# Fitting a minibinder to a bacterial S23 ribosomal protein

The target is a bacterial protein annotated as S23 ribosomal protein, and the sequence here may be just one domain of it. The site is a mostly helical surface where the target's C-terminal stretch lies beside residues near its N-terminus.

Target sequence: MSNFRNLLIWQKAMALVTRIYTATGSFPKEEMFGLTSQIRRCGVSIPSNIAEGYGRSANAEMIRFLNIATGSLFELQTQLEIAYNVSYISEEIFNNLIQDTRELEIMLVSFTNKIKQRN

The starting minibinder has 94 residues and meets this site mainly through its helices 3 and 4, with a little contact from helix 1.

Starting design: DDDDDDESDDERDERNRRIAQLVYDWAVARGNNYSPKELVEFMKENDISLHSFFRAMAQVLFEVPEGSEERIIILGLIDAAMEEQLRRLEEEEQ

A model of the two together, with the target as the first chain:
Amino acid sequence: MSNFRNLLIWQKAMALVTRIYTATGSFPKEEMFGLTSQIRRCGVSIPSNIAEGYGRSANAEMIRFLNIATGSLFELQTQLEIAYNVSYISEEIFNNLIQDTRELEIMLVSFTNKIKQRN
Amino acid sequence: DDDDDDESDDERDERNRRIAQLVYDWAVARGNNYSPKELVEFMKENDISLHSFFRAMAQVLFEVPEGSEERIIILGLIDAAMEEQLRRLEEEEQ
Repeated sequence: MSNFRNLLIWQKAMALVTRIYTATGSFPKEEMFGLTSQIRRCGVSIPSNIAEGYGRSANAEMIRFLNIATGSLFELQTQLEIAYNVSYISEEIFNNLIQDTRELEIMLVSFTNKIKQRN
Repeated sequence: DDDDDDESDDERDERNRRIAQLVYDWAVARGNNYSPKELVEFMKENDISLHSFFRAMAQVLFEVPEGSEERIIILGLIDAAMEEQLRRLEEEEQ
């Protein structure tokens, strides 16, 4: 039942978190409890909610946690754009991270829809 | 295995477009009529992992207009591959 480690969406979300920690490591120290903290919490929420949803026996509960993960992903996209706009990350880093989040976005939507289609 | 550490961003983008084009053309040749299993078997024959497939399709999906026929076909391919992935995971968890 709790074999969420085999889910590609979980694996990709975990890899994204690692890249988020690397990218935010160079942020100004005054952001430690501001944008750095917010981006990291948002990033961690994604694989956490994927894992929790997959552990649920009821499809409706699984969908609820997957929707929370998707919401966190959209919030992360916004925060990454803020970081780019204030020059905390380069255009190259921003584009690569956004591409990673877009990949995860379409996979999450597809996965959630498959769960919804189960009777 | 889908992301080479020595690979430049441009080389990765070109590889992803090549993968996406190959799978897209395969689907179109069949009139967009195939099973999830047929899709994944085609991918296996062409050394395309599910990992590299999703990465490639995600890249090209955001390059096509909302509501276009191309977007509909790409989304259908993503859904079919996801369906087969879930089927395989459920078999492994028996």

All structures and outcomes here are predictions from models, untested by experiment. Each round mutates the best binder so far, called the incumbent, and is judged against it.

## Helices 3 and 4 across the site

Q: In round 1, what is the effect of serine in place of His51, on helix 3?

A: The variant is predicted to bind better and becomes the incumbent. Histidine packs against and hydrogen-bonds to target Lys12, while serine keeps a hydrogen bond and adds one involving backbone. The binder's Leu50 and Gln85 also make new contacts with target Leu8, so the smaller side chain may let this region settle closer.

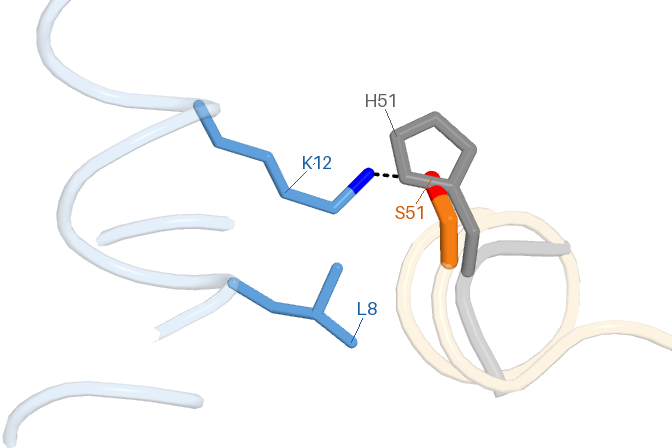
Serine in place of His51 near target Leu8 and Lys12, with the old side chain gray, the new one orange and target residues blue. Here and below, any dashes link polar atoms that lie close in one sampled model; some don't hold up in repeat predictions, and the text doesn't count them.

Q: Round 2 combines asparagine in place of Ser51 with, on helix 4, valine in place of Ile78 and lysine in place of Glu93. How does it fare?

A: It is a predicted loss. Asparagine preserves the bonds to target Lys12, but the shorter valine only grazes target Ile106, where isoleucine packs. Lysine gives up the hydrogen bond to target Tyr54, and binder Leu50 loses its packing on target Leu8. Any of these could contribute.

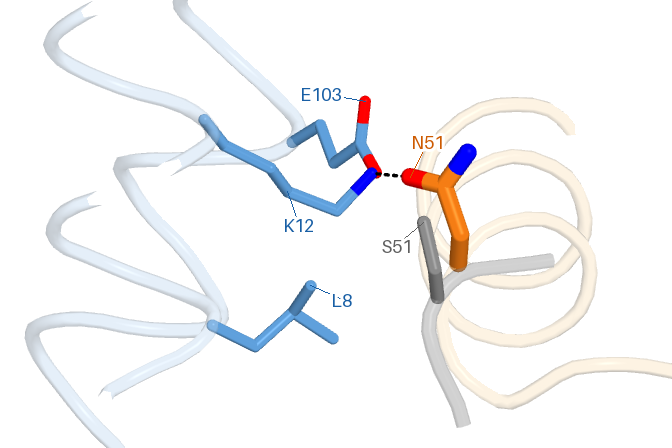
Asparagine in place of Ser51, with target Leu8, Lys12 and Glu103.

Q: What follows in round 3 from histidine in place of Arg55 on helix 3, with tyrosine in place of Glu83 and glutamine in place of Glu92 on helix 4?

A: The predicted effect is negative. Histidine maintains contact with target Glu103, and binder position 92 remains peripheral. Tyrosine packs on target Lys114 but cannot form glutamate's salt bridge, a plausible cost. Binder Leu50 again slips off target Leu8.

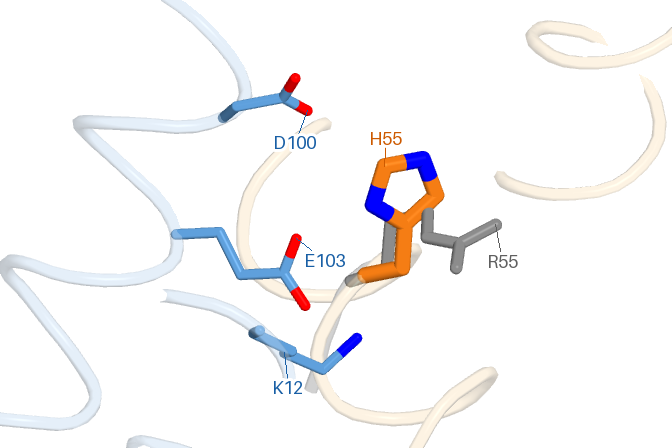
Histidine in place of Arg55, with target Lys12, Asp100 and Glu103.

Q: Round 4 puts asparagine in place of Leu61 on helix 3, phenylalanine in place of Leu86 on helix 4, and lysine in place of Glu93. What happens?

A: This variant is predicted to bind worse. Asparagine still touches target Ile106, but offers a polar amide to a hydrophobic partner. Phenylalanine keeps target Phe111 while trading Lys114 for Ile115 and Arg118. Hydrogen bonds vanish between binder position 93 and target Tyr54, and between binder Gln85 and target Leu8. The causes cannot be separated.

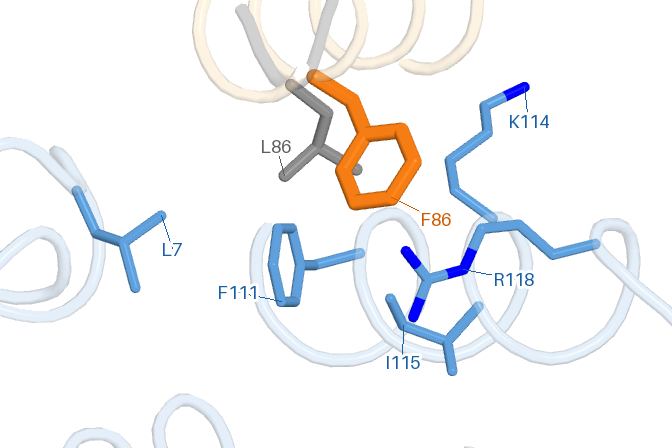
Phenylalanine in place of Leu86, with target Phe111, Lys114, Ile115 and Arg118.

Q: How does round 5 turn out, with histidine in place of Arg12 on helix 1, lysine in place of Phe62 on helix 3, and arginine in place of Glu83?

A: It is a large predicted loss, with no reliable bound arrangement. In the incumbent, Arg12 hydrogen-bonds to target Asn96, Phe62 rests on target Arg102, and Glu83 pairs with target Lys114. The new lysine and arginine would each face a positive charge, so repulsion is a reasonable suspect.

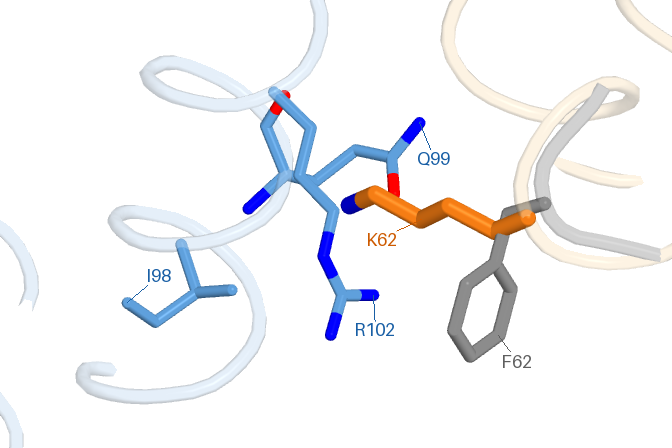
Lysine in place of Phe62, laid onto the earlier design's pose, with target Ile98, Gln99 and Arg102.

## Around target Arg118 and Glu103

Q: Does aspartate in place of Glu90, on helix 4, make a difference in round 6?

A: The mutation is predicted to be neutral, and the incumbent stays. Both acids form a salt bridge with target Arg118. That long side chain sits in a loop and can probably adjust to a shorter partner.

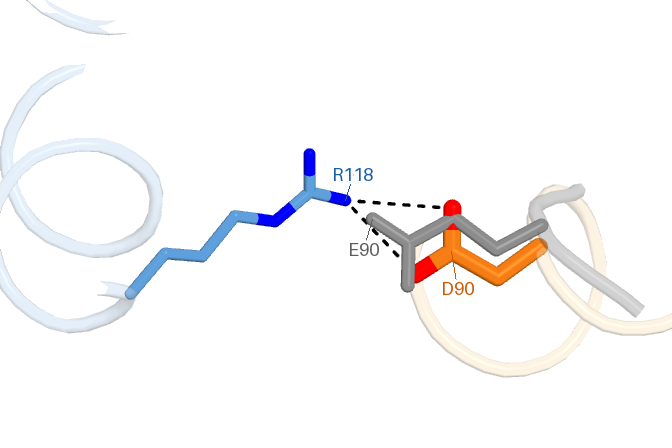
Aspartate in place of Glu90, with target Arg118.

Q: In round 7, what comes of glutamate in place of Ala58, on helix 3?

A: It is predicted to be severely damaging, and the binder no longer finds a dependable position on the target. Alanine packs directly against target Glu103. Glutamate probably crowds that space while bringing negative charges together.

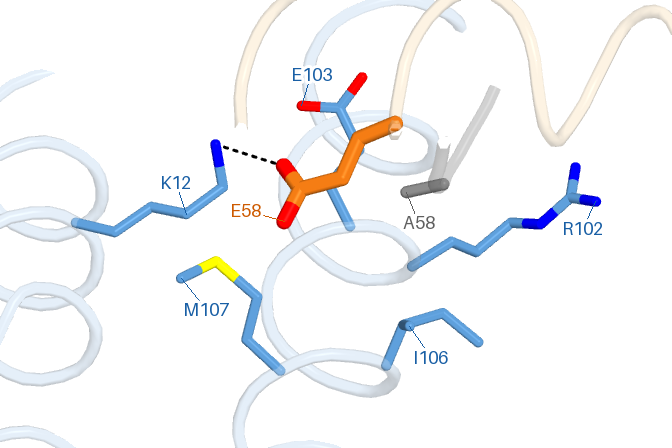
Glutamate in place of Ala58, with target Arg102, Glu103, Ile106 and Met107.

Q: Round 8 tries asparagine in place of Arg55. What is the result?

A: The variant is predicted to bind far worse. Arginine packs on target Glu103 and shares a backbone hydrogen bond with it, whereas asparagine bonds to target Lys12 instead. Binder Ser51 loses its own bonds to that lysine, and binder Asp79 exchanges its hydrogen bond to target Ser110 for a salt bridge with Lys114. The spread of changes suggests that Arg55 helps hold the whole interface in register.

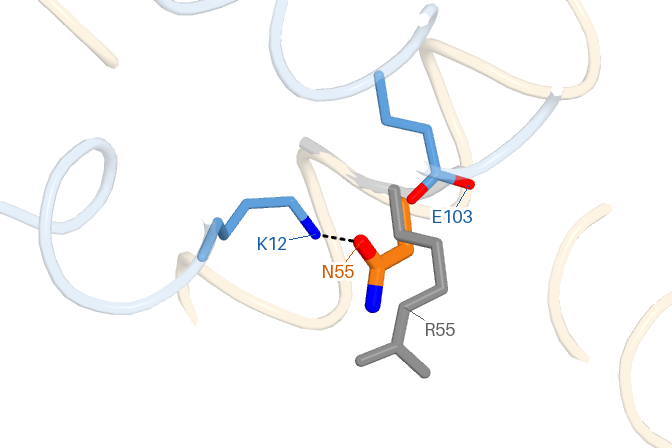
Asparagine in place of Arg55, with target Lys12 and Glu103.

Q: Round 9 puts leucine in place of Phe54, histidine in place of Ala58 and aspartate in place of Phe62, all on helix 3. How does the binder respond?

A: The predicted effect is strongly negative, and no trustworthy complex emerges. The mutations remove the rings that cover target Leu8, Met107 and Arg102, and add bulk against target Glu103. Lost packing and crowding are both plausible, but neither is isolated.

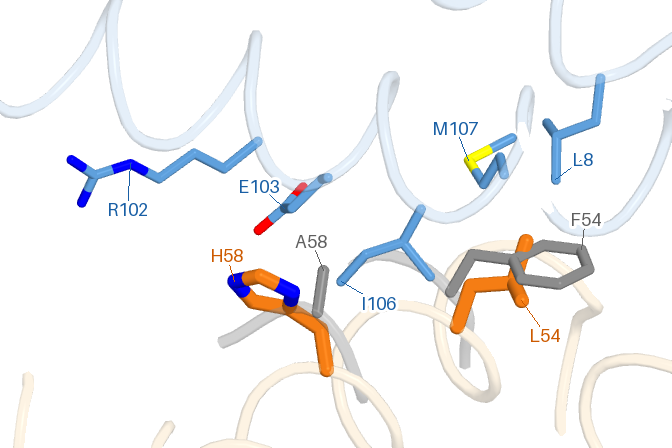
Histidine in place of Ala58 and leucine in place of Phe54, with target Leu8, Glu103, Ile106 and Met107.

## Helix 1 and the face of helix 3

Q: What does glutamate in place of Asp25, on helix 1, do in round 10?

A: It is predicted to be tolerated, with essentially no change, and is not carried forward. Neither residue makes lasting contact with the target, and the charge is the same.

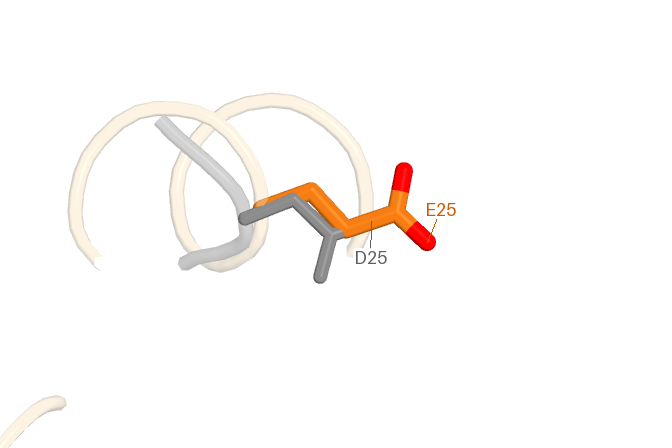
Glutamate in place of Asp25, with no target residue close enough to be drawn.

Q: Round 11 brings glutamate in place of Leu50 and leucine in place of Ala58 on helix 3, plus methionine in place of Glu92. Where does that leave the design?

A: It is predicted to bind worse. Leu58 reaches beyond target Glu103 to Ile106 and Met107, but Glu50 largely abandons target Leu8, and Met92 stays marginal. Binder Arg12 loses its bond to target Asn96, and binder Ser51 its backbone bond with target Lys12. The extra packing may come at the price of displacing other contacts.

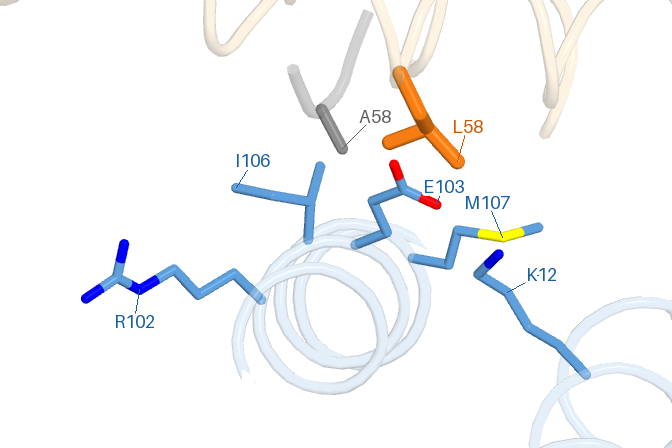
Leucine in place of Ala58, with target Glu103, Ile106 and Met107.

## Helix 4 and its neighbours

Q: In round 12, how does serine in place of Asp79, on helix 4, compare?

A: It is a predicted loss. Aspartate hydrogen-bonds to target Ser110, while serine bonds to target Lys114 instead, and binder Gln85 loses its bond to the backbone of target Leu8. Aspartate's reach and its negative charge near the lysine probably both help seat this helix.

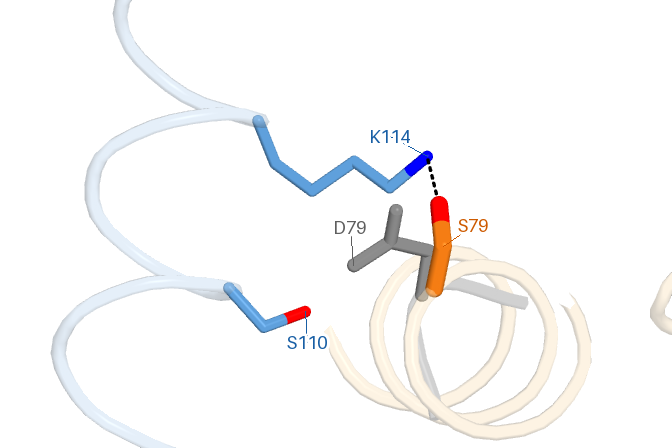
Serine in place of Asp79, with target Ser110 and Lys114.

Q: Round 13 has isoleucine in place of Glu83, glutamate in place of Leu89 and leucine in place of Glu93, all on helix 4. What is the outcome?

A: The combination is predicted to be highly damaging, leaving the binder's placement uncertain. Hydrophobic side chains can neither form the salt bridge to target Lys114 nor hydrogen-bond to target Tyr54. Meanwhile, a charge replaces the leucine that packs on target Asn6 and Leu7. All three mutations look mismatched, though their shares are unknown.

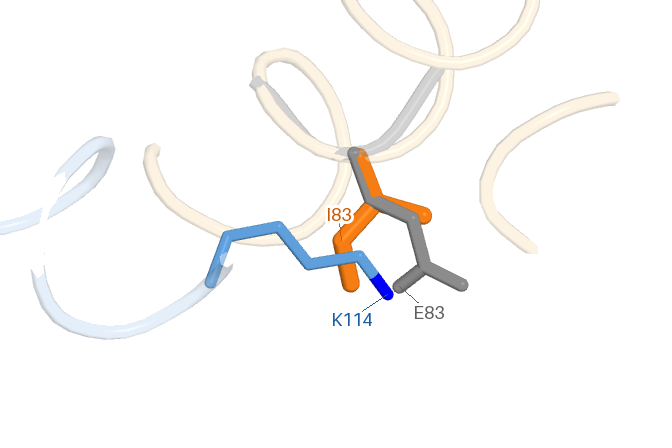
Isoleucine in place of Glu83, laid onto the earlier design's pose, with target Lys114.

Q: What about round 14, with phenylalanine in place of Leu61, histidine in place of Gln85 and isoleucine in place of Leu86?

A: The set is predicted to be advantageous, and all three mutations enter the new incumbent. Each keeps its partners on the target: Phe61 packs on Ile106, His85 packs on Leu8 and bonds to its backbone, and Ile86 packs on Phe111 and Lys114. Binder Asp9 gains a hydrogen bond to target Asn96. A snugger fit is possible, but such similar contacts explain little and single out no mutation.

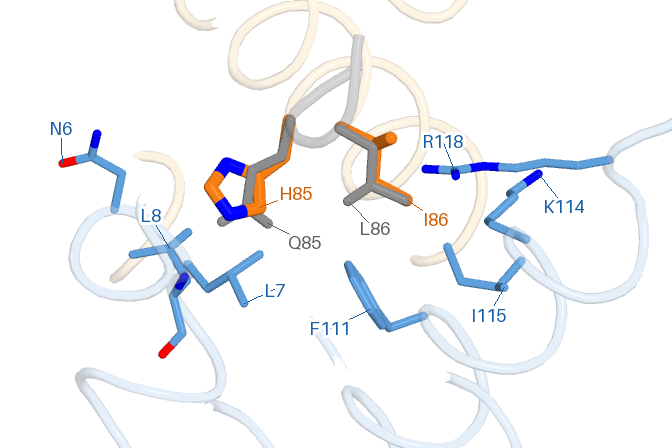
Isoleucine in place of Leu86 and histidine in place of Gln85, with target Leu8, Phe111 and Lys114.

Q: Round 15 tests glutamine in place of Asn16 on helix 1, methionine in place of Phe54 and serine in place of Arg55. How does it do?

A: The predicted effect is negative. Gln16 merely brushes target Gln99. Methionine still packs on target Leu8 and Met107, though perhaps less fully than a ring. Serine hydrogen-bonds to target Lys12 and Glu103 but lacks arginine's packing on the latter, so the new bonds may not make up for lost bulk.

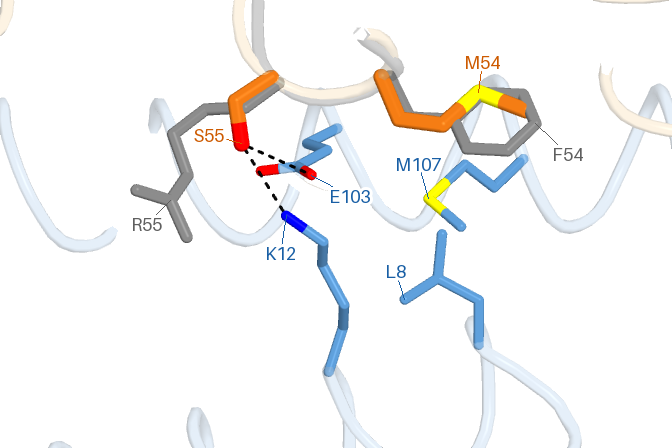
Methionine in place of Phe54 and serine in place of Arg55, with target Leu8, Lys12, Glu103 and Met107.

Q: In round 16, what results from tryptophan in place of Leu75, on helix 4?

A: Predicted binding is about the same, so the incumbent stands. Leucine has no steady contact, whereas tryptophan reaches target Ile106, Val109 and Ser110, and binder Arg55 gains a salt bridge with target Glu103. The contacts do not explain why this brings no benefit.

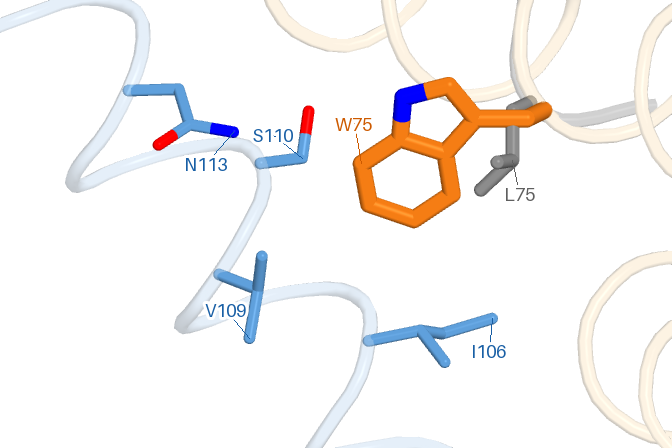
Tryptophan in place of Leu75, with target Ile106, Val109 and Ser110.

## What the target wants from a binder

The best design is that of round 14, carrying Ser51, Phe61, His85 and Ile86. It is predicted to bind far better than the start, with a confidently modelled interface.

Final design: DDDDDDESDDERDERNRRIAQLVYDWAVARGNNYSPKELVEFMKENDISLSSFFRAMAQVFFEVPEGSEERIIILGLIDAAMEEHIRRLEEEEQ

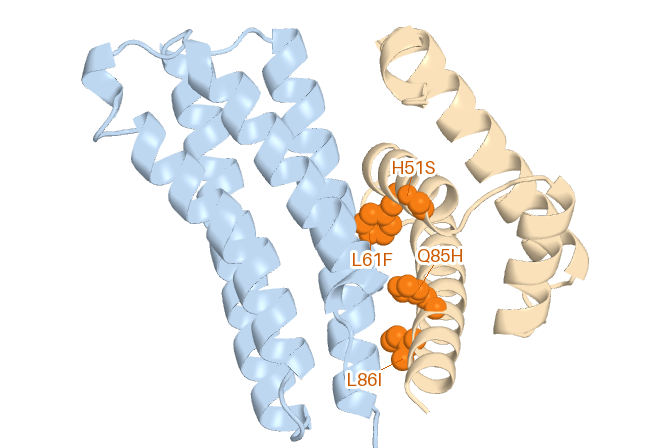
The whole final complex, with the target pale blue, the binder pale orange and side chains that differ from the start as orange spheres.

The predictions favor hydrophobic cover for the target's exposed nonpolar residues. Binder Phe54 lies over target Leu8 and Met107, Phe61 and Ile78 meet target Ile106, and Met82 and Ile86 meet target Phe111. Binder Phe62 rests on target Arg102, and Leu89 on target Leu7. Support for these choices comes from the modelled contacts and from combined mutations.

Single mutations speak more directly, favoring a small polar serine at binder position 51 beside target Lys12, and alanine at 58 and arginine at 55 against target Glu103. Along helix 4, the preferred design presents acids: Asp79 to target Ser110, Glu83 to target Lys114, either acid at 90 to target Arg118, and Glu93 to target Tyr54. Binder His85 bonds to the backbone of target Leu8.

The predictions argue against an acid at position 58 and, less directly, against bulk there, positive charges facing target Arg102 or Lys114, and polar replacements in the hydrophobic patch. Added contacts alone are no guarantee of a predicted gain.